Student: The target is an isopeptide-forming domain-containing fimbrial protein from Rhodococcus, with this sequence: TAKPPTGPEITPPPVTTEHPVKVPGFTVAKAADPVSGTNVAAGQTITYTVTGSNTGNTTLDPVVLTDDLSKVLDNATLVDGSLKATVDGVDGAAPTLSGTTLTWTGGLEAGKSVVLTYQVKINDGVVGGVLINNKVTGTAKPPTGPEITPP

The starting design is a 69-residue minibinder: MEFTYKLKYKTPKGPREIEFTVYGFDMENYTEEEEERLRKVFVKEARRHGVENPEEAFERMLRAMRARR

How does it sit on the target?

Tutor: All the structures and outcomes here are computed predictions, not measurements. The binder's second strand pairs with a target strand, its E19, T21 and Y23 making backbone hydrogen bonds to target K30, V28 and F26. Its first helix lies across the neighboring sheet and loops, reaching target T49, T51, S53 and T55. This design is our first reference, and any variant that scores above the reference replaces it.

Student: What does R37H do in the binder's first helix?

Tutor: It scores far below the reference. Arginine rests against the target loop at T55 and G56. Histidine makes a hydrogen bond to the T55 backbone but gives up that packing, which suggests the shorter side chain cannot cover the loop.

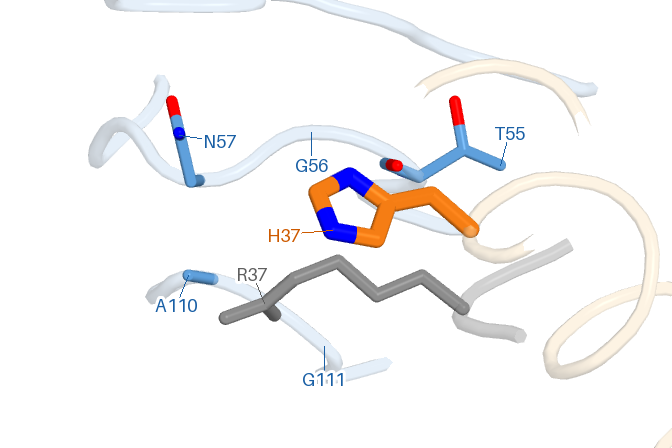
R37H near target T55, G56 and N57, with the old side chain gray, the new one orange and target residues blue. Here and below, any dashes link polar atoms that lie close in one sampled model; a bond that most other predictions lack is treated as absent in the text.

Student: And I18A, in the second strand?

Tutor: Predicted affinity is far lower. I18 only grazes target A29, K30 and A31, yet with alanine the binder has no reliable placement. Isoleucine favors strand structure and may brace the binder's fold, though its light contacts do not explain the loss.

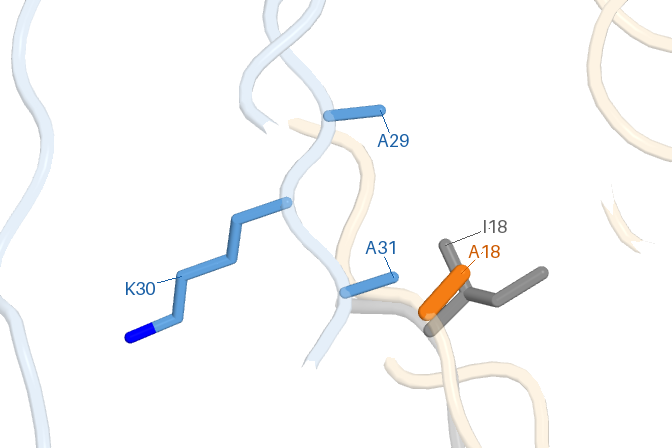
I18A beside target A29, K30 and A31.

Student: How does H49F fare?

Tutor: It scores about level with the reference. Histidine, in the first helix, touches target T49, and phenylalanine also reaches target A31. Meanwhile binder K44 loses its salt bridge to target D88. The exchange brings no net gain, so H49 stays.

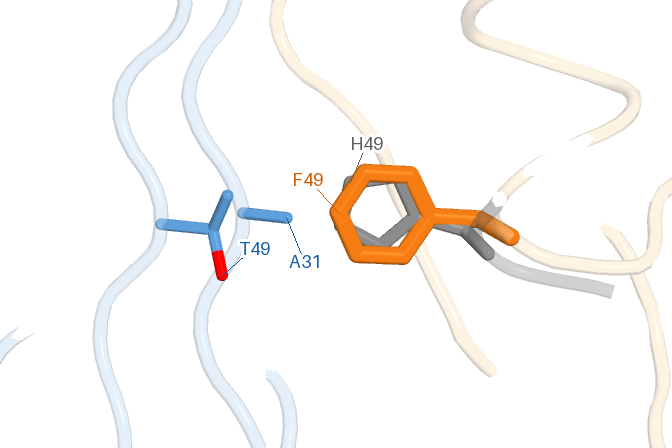
H49F next to target A31 and T49.

Student: What about R37K, which keeps the charge?

Tutor: It is predicted to bind more weakly. Lysine still lies against target T55 but no longer against G56. Positive charge alone seems insufficient, and arginine's broad, flat guanidinium group may fit this loop better.

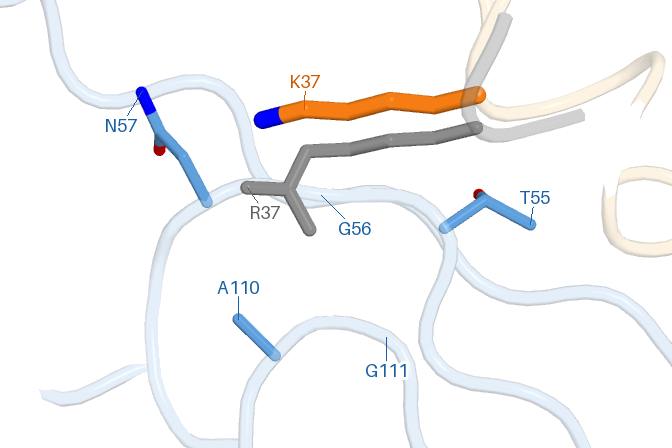
R37K by the target loop containing T55, G56 and N57.

Student: What happens with E19Q?

Tutor: Predicted affinity is essentially unchanged. Glutamine keeps the backbone hydrogen bond and packing with target K30 but loses glutamate's salt bridge to it. That charge pair apparently adds little, as is common on exposed surfaces. The reference keeps E19.

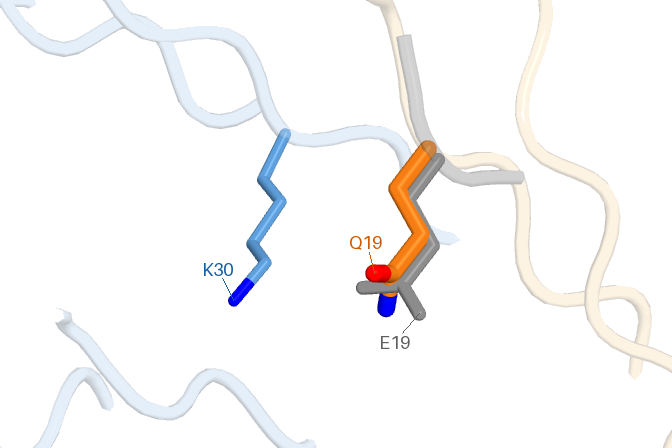
E19Q opposite target K30.

Student: And R48M, in the first helix?

Tutor: That mutation is computed to be favorable and becomes part of the reference. Arginine's hydrogen bond to target T51 gives way to methionine packing against target V115. A flexible, nonpolar side chain plausibly suits that valine and avoids the cost of partly burying a charge.

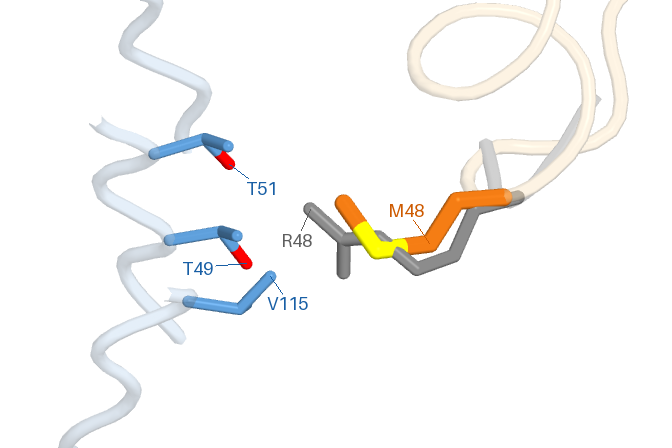
R48M among target T49, T51 and V115.

Student: The next step combines E17S, F20V and E34V. What is the result?

Tutor: It scores far below the reference. Beforehand, binder E17 touches target V35, F20 covers target T27 and A29, and E34 meets target V23. Afterward, the complex cannot be modelled with confidence. Losing the aromatic ring may matter, but no single mutation can be blamed.

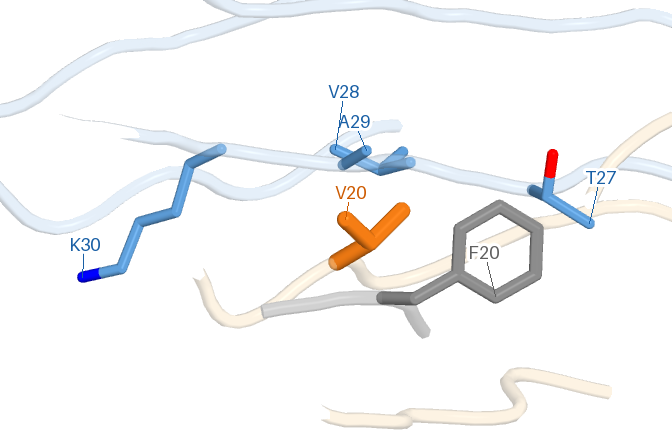
F20V, with the variant laid onto the earlier pose, near target T27, V28, A29 and K30.

Student: How about E2S, L38I and M61F together?

Tutor: This variant is predicted to bind more tightly, and all three carry forward. Serine touches target P151, as glutamate does. L38 brushes target T27, whereas I38 has no persistent contact at this stage, nor does either residue at position 61.

Elsewhere, binder Y23 gains a hydrogen bond to the target's G138 backbone, and binder R16 and H49 pick up target P34 and A31. Binder R37 loses target N57, and the K44 salt bridge to target D88 drops out. The binder may be settling differently, but the credit cannot be divided.

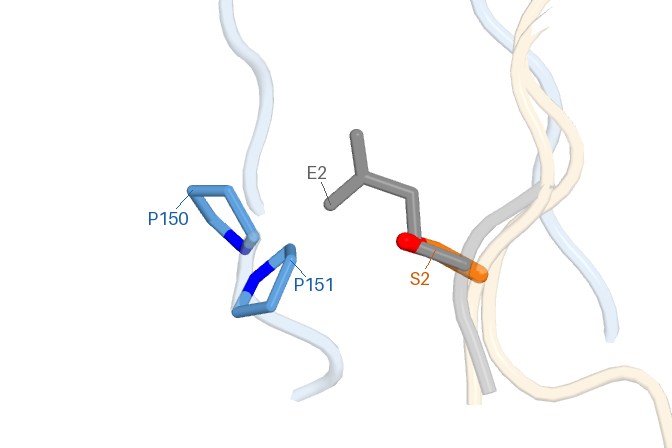
E2S beside target P150 and P151.

Student: What do E19W, F20Y and E34F do?

Tutor: They are computed to be strongly unfavorable as a set. Tryptophan keeps the backbone bond to target K30 but loses the packing and salt bridge. Tyrosine adds target A29 to the existing T27 contact, while position 34 loses its faint touch on target V23. Binder K44 regains target D88, and binder H49 leaves target A31. Given E19Q, the missing K30 salt bridge is an unlikely explanation by itself. The added bulk may be hard to accommodate.

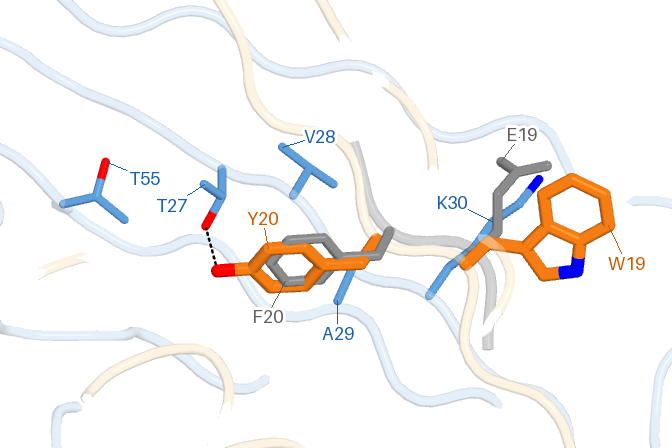
E19W and F20Y with target T27 through K30 and T55.

Student: And F25Y, in the second strand?

Tutor: Predicted affinity is higher, so Y25 joins the reference. Neither ring makes a lasting contact with the target. Binder Y23 gains packing against target G138, while binder H49 loses target A31. The added hydroxyl may act indirectly, but the contacts leave the cause open.

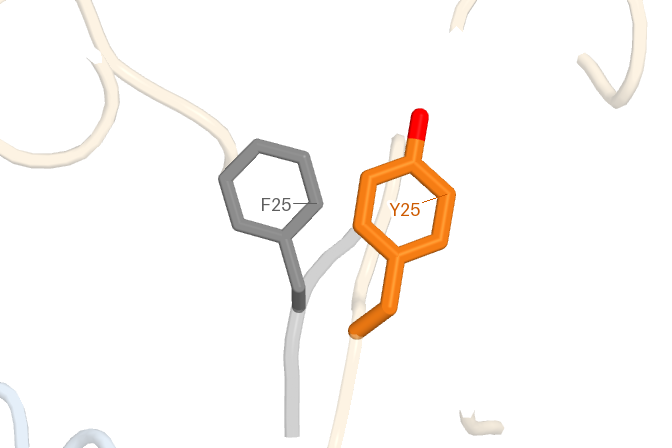
F25Y, with no target residue close enough to be drawn.

Student: What comes of R37M?

Tutor: It is predicted to bind far more weakly. In this reference, arginine both packs against target T55 and G56 and hydrogen-bonds to the T55 backbone. Methionine keeps only the packing, and binder R16 and Y23 lose packing against target P34 and G138. Taken with histidine and lysine, this suggests the loop needs coverage and a hydrogen bond donor together.

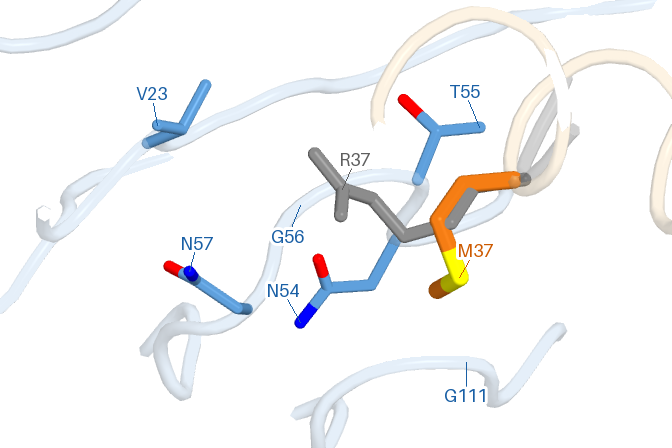
R37M near target V23, T55, G56 and N57.

Student: What about E59Q, in the second helix?

Tutor: It is computed to be neutral and is not kept. Neither glutamate nor glutamine engages the target there, which fits the charge making little difference.

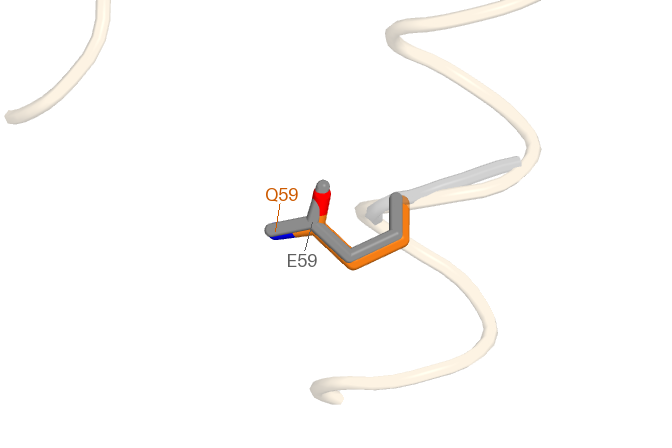
E59Q, with no target residue near enough to show.

Student: How does the step with S2Q, T21N and E34D turn out?

Tutor: Predicted affinity is much lower. Position 2 still touches target P151, and position 34 still skims target V23. Asparagine keeps threonine's backbone pairing with target V28 and adds a hydrogen bond to that backbone. Binder F20 gains target A29, and binder Y25 reaches target G25 and T55.

However, binder Y23 loses its bond to target G138 and its packing against I148, and binder R16 leaves target P34. Perhaps replacing strand-favoring threonine shifts the strand, though this step cannot isolate that. New contacts do not guarantee a better prediction.

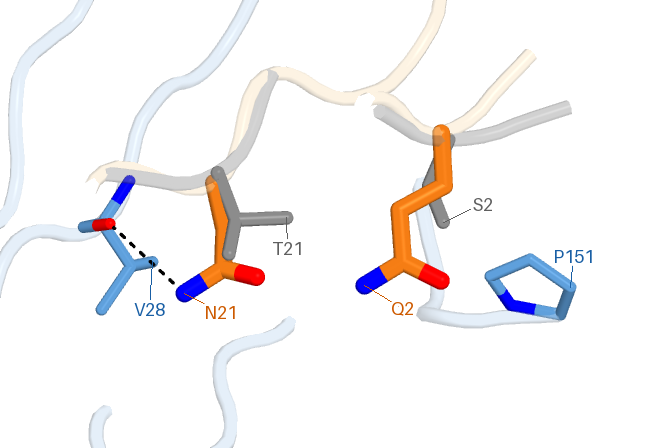
T21N and S2Q with target V28 and P151.

Student: And H49Q?

Tutor: It scores about the same as the reference, which keeps histidine. Glutamine touches target A31 instead of T49, while binder R16 and E45 lose packing against target P34 and T51. With phenylalanine also neutral, this position appears tolerant.

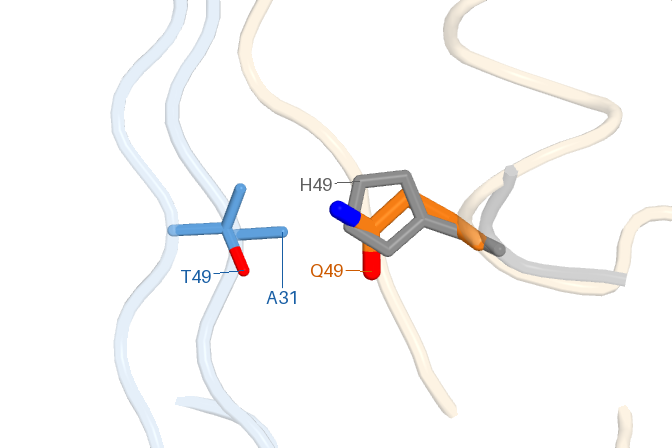
H49Q alongside target A31 and T49.

Student: What follows from V22A, Y23F and E28D?

Tutor: The variant scores below the reference. Valine sits against target T27, whereas alanine only brushes it and F26. Phenylalanine preserves the backbone pairing and the packing against target F26, V28, I148 and P150, but loses contact with T149 and G138, including the hydrogen bond. Binder position 28, in a loop, has no stable contact either way. The missing hydroxyl and the smaller residue at 22 are both plausible causes.

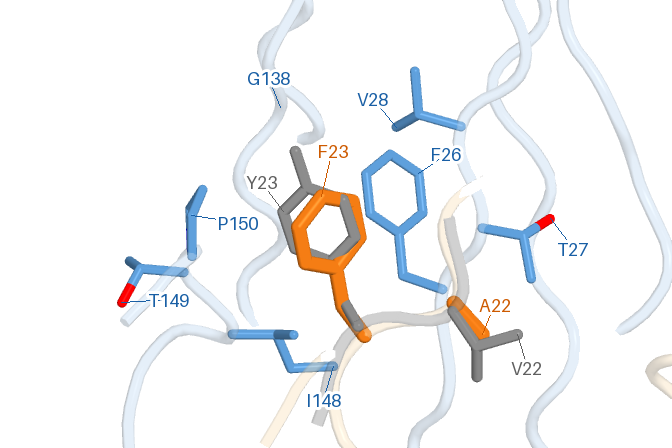
Y23F and V22A among target F26, T27, V28, G138 and I148 through P150.

Student: And E17R, E19L and I38F?

Tutor: Together they are computed to be highly unfavorable. In the reference, E17 touches target V35, E19 pairs with and rests against target K30, and I38 now meets target T55. The variant has no dependable pose to compare. Arginine might be repelled by K30, or phenylalanine might crowd the helix, but both are guesses.

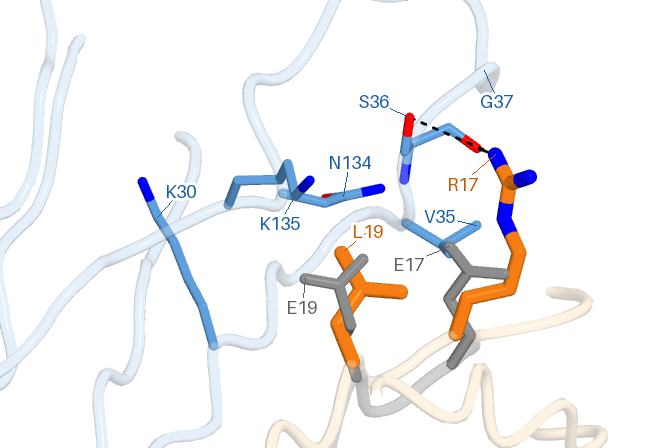
E17R and E19L near target K30, V35 and K135.

Student: Which design is best overall?

Tutor: The one carrying E2S, F25Y, L38I, R48M and M61F. It scores far above the start, and its interface is predicted with confidence. Its sequence is: MSFTYKLKYKTPKGPREIEFTVYGYDMENYTEEEEERIRKVFVKEARMHGVENPEEAFERFLRAMRARR

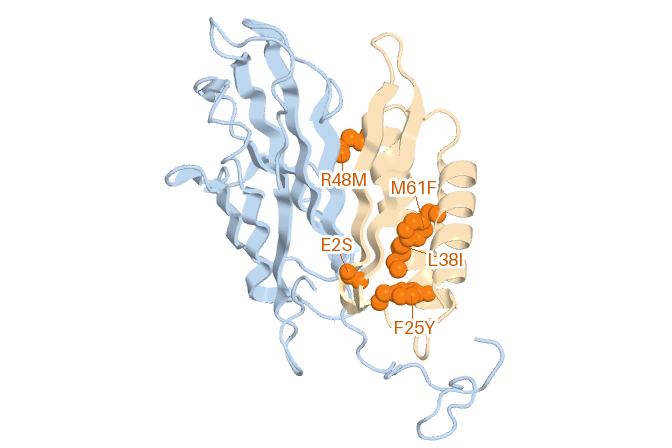
The final complex, with the target pale blue, the binder pale orange and side chains that differ from the start as orange spheres.

Student: So what does this target want from a binder?

Tutor: The predictions favor a strand whose positions 19, 21 and 23 pair with the backbone of target K30, V28 and F26. Tyrosine suits position 23, with its ring against target F26, V28, I148 and P150 and its hydroxyl apparently bonding to G138. On the helix, they favor arginine at 37 for the target's T55 and G56, and nonpolar methionine at 48 for its V115. Binder I18 and Y25 are also preferred, despite little direct contact.

The charges at binder positions 19 and 59 seem dispensable, and position 49 accepts aromatic or polar side chains. The predictions argue against replacing R37 or trimming I18. Less certainly, because those mutations come in groups, they also discourage shrinking F20 or V22, replacing T21, removing the Y23 hydroxyl, or putting large hydrophobic residues at 19.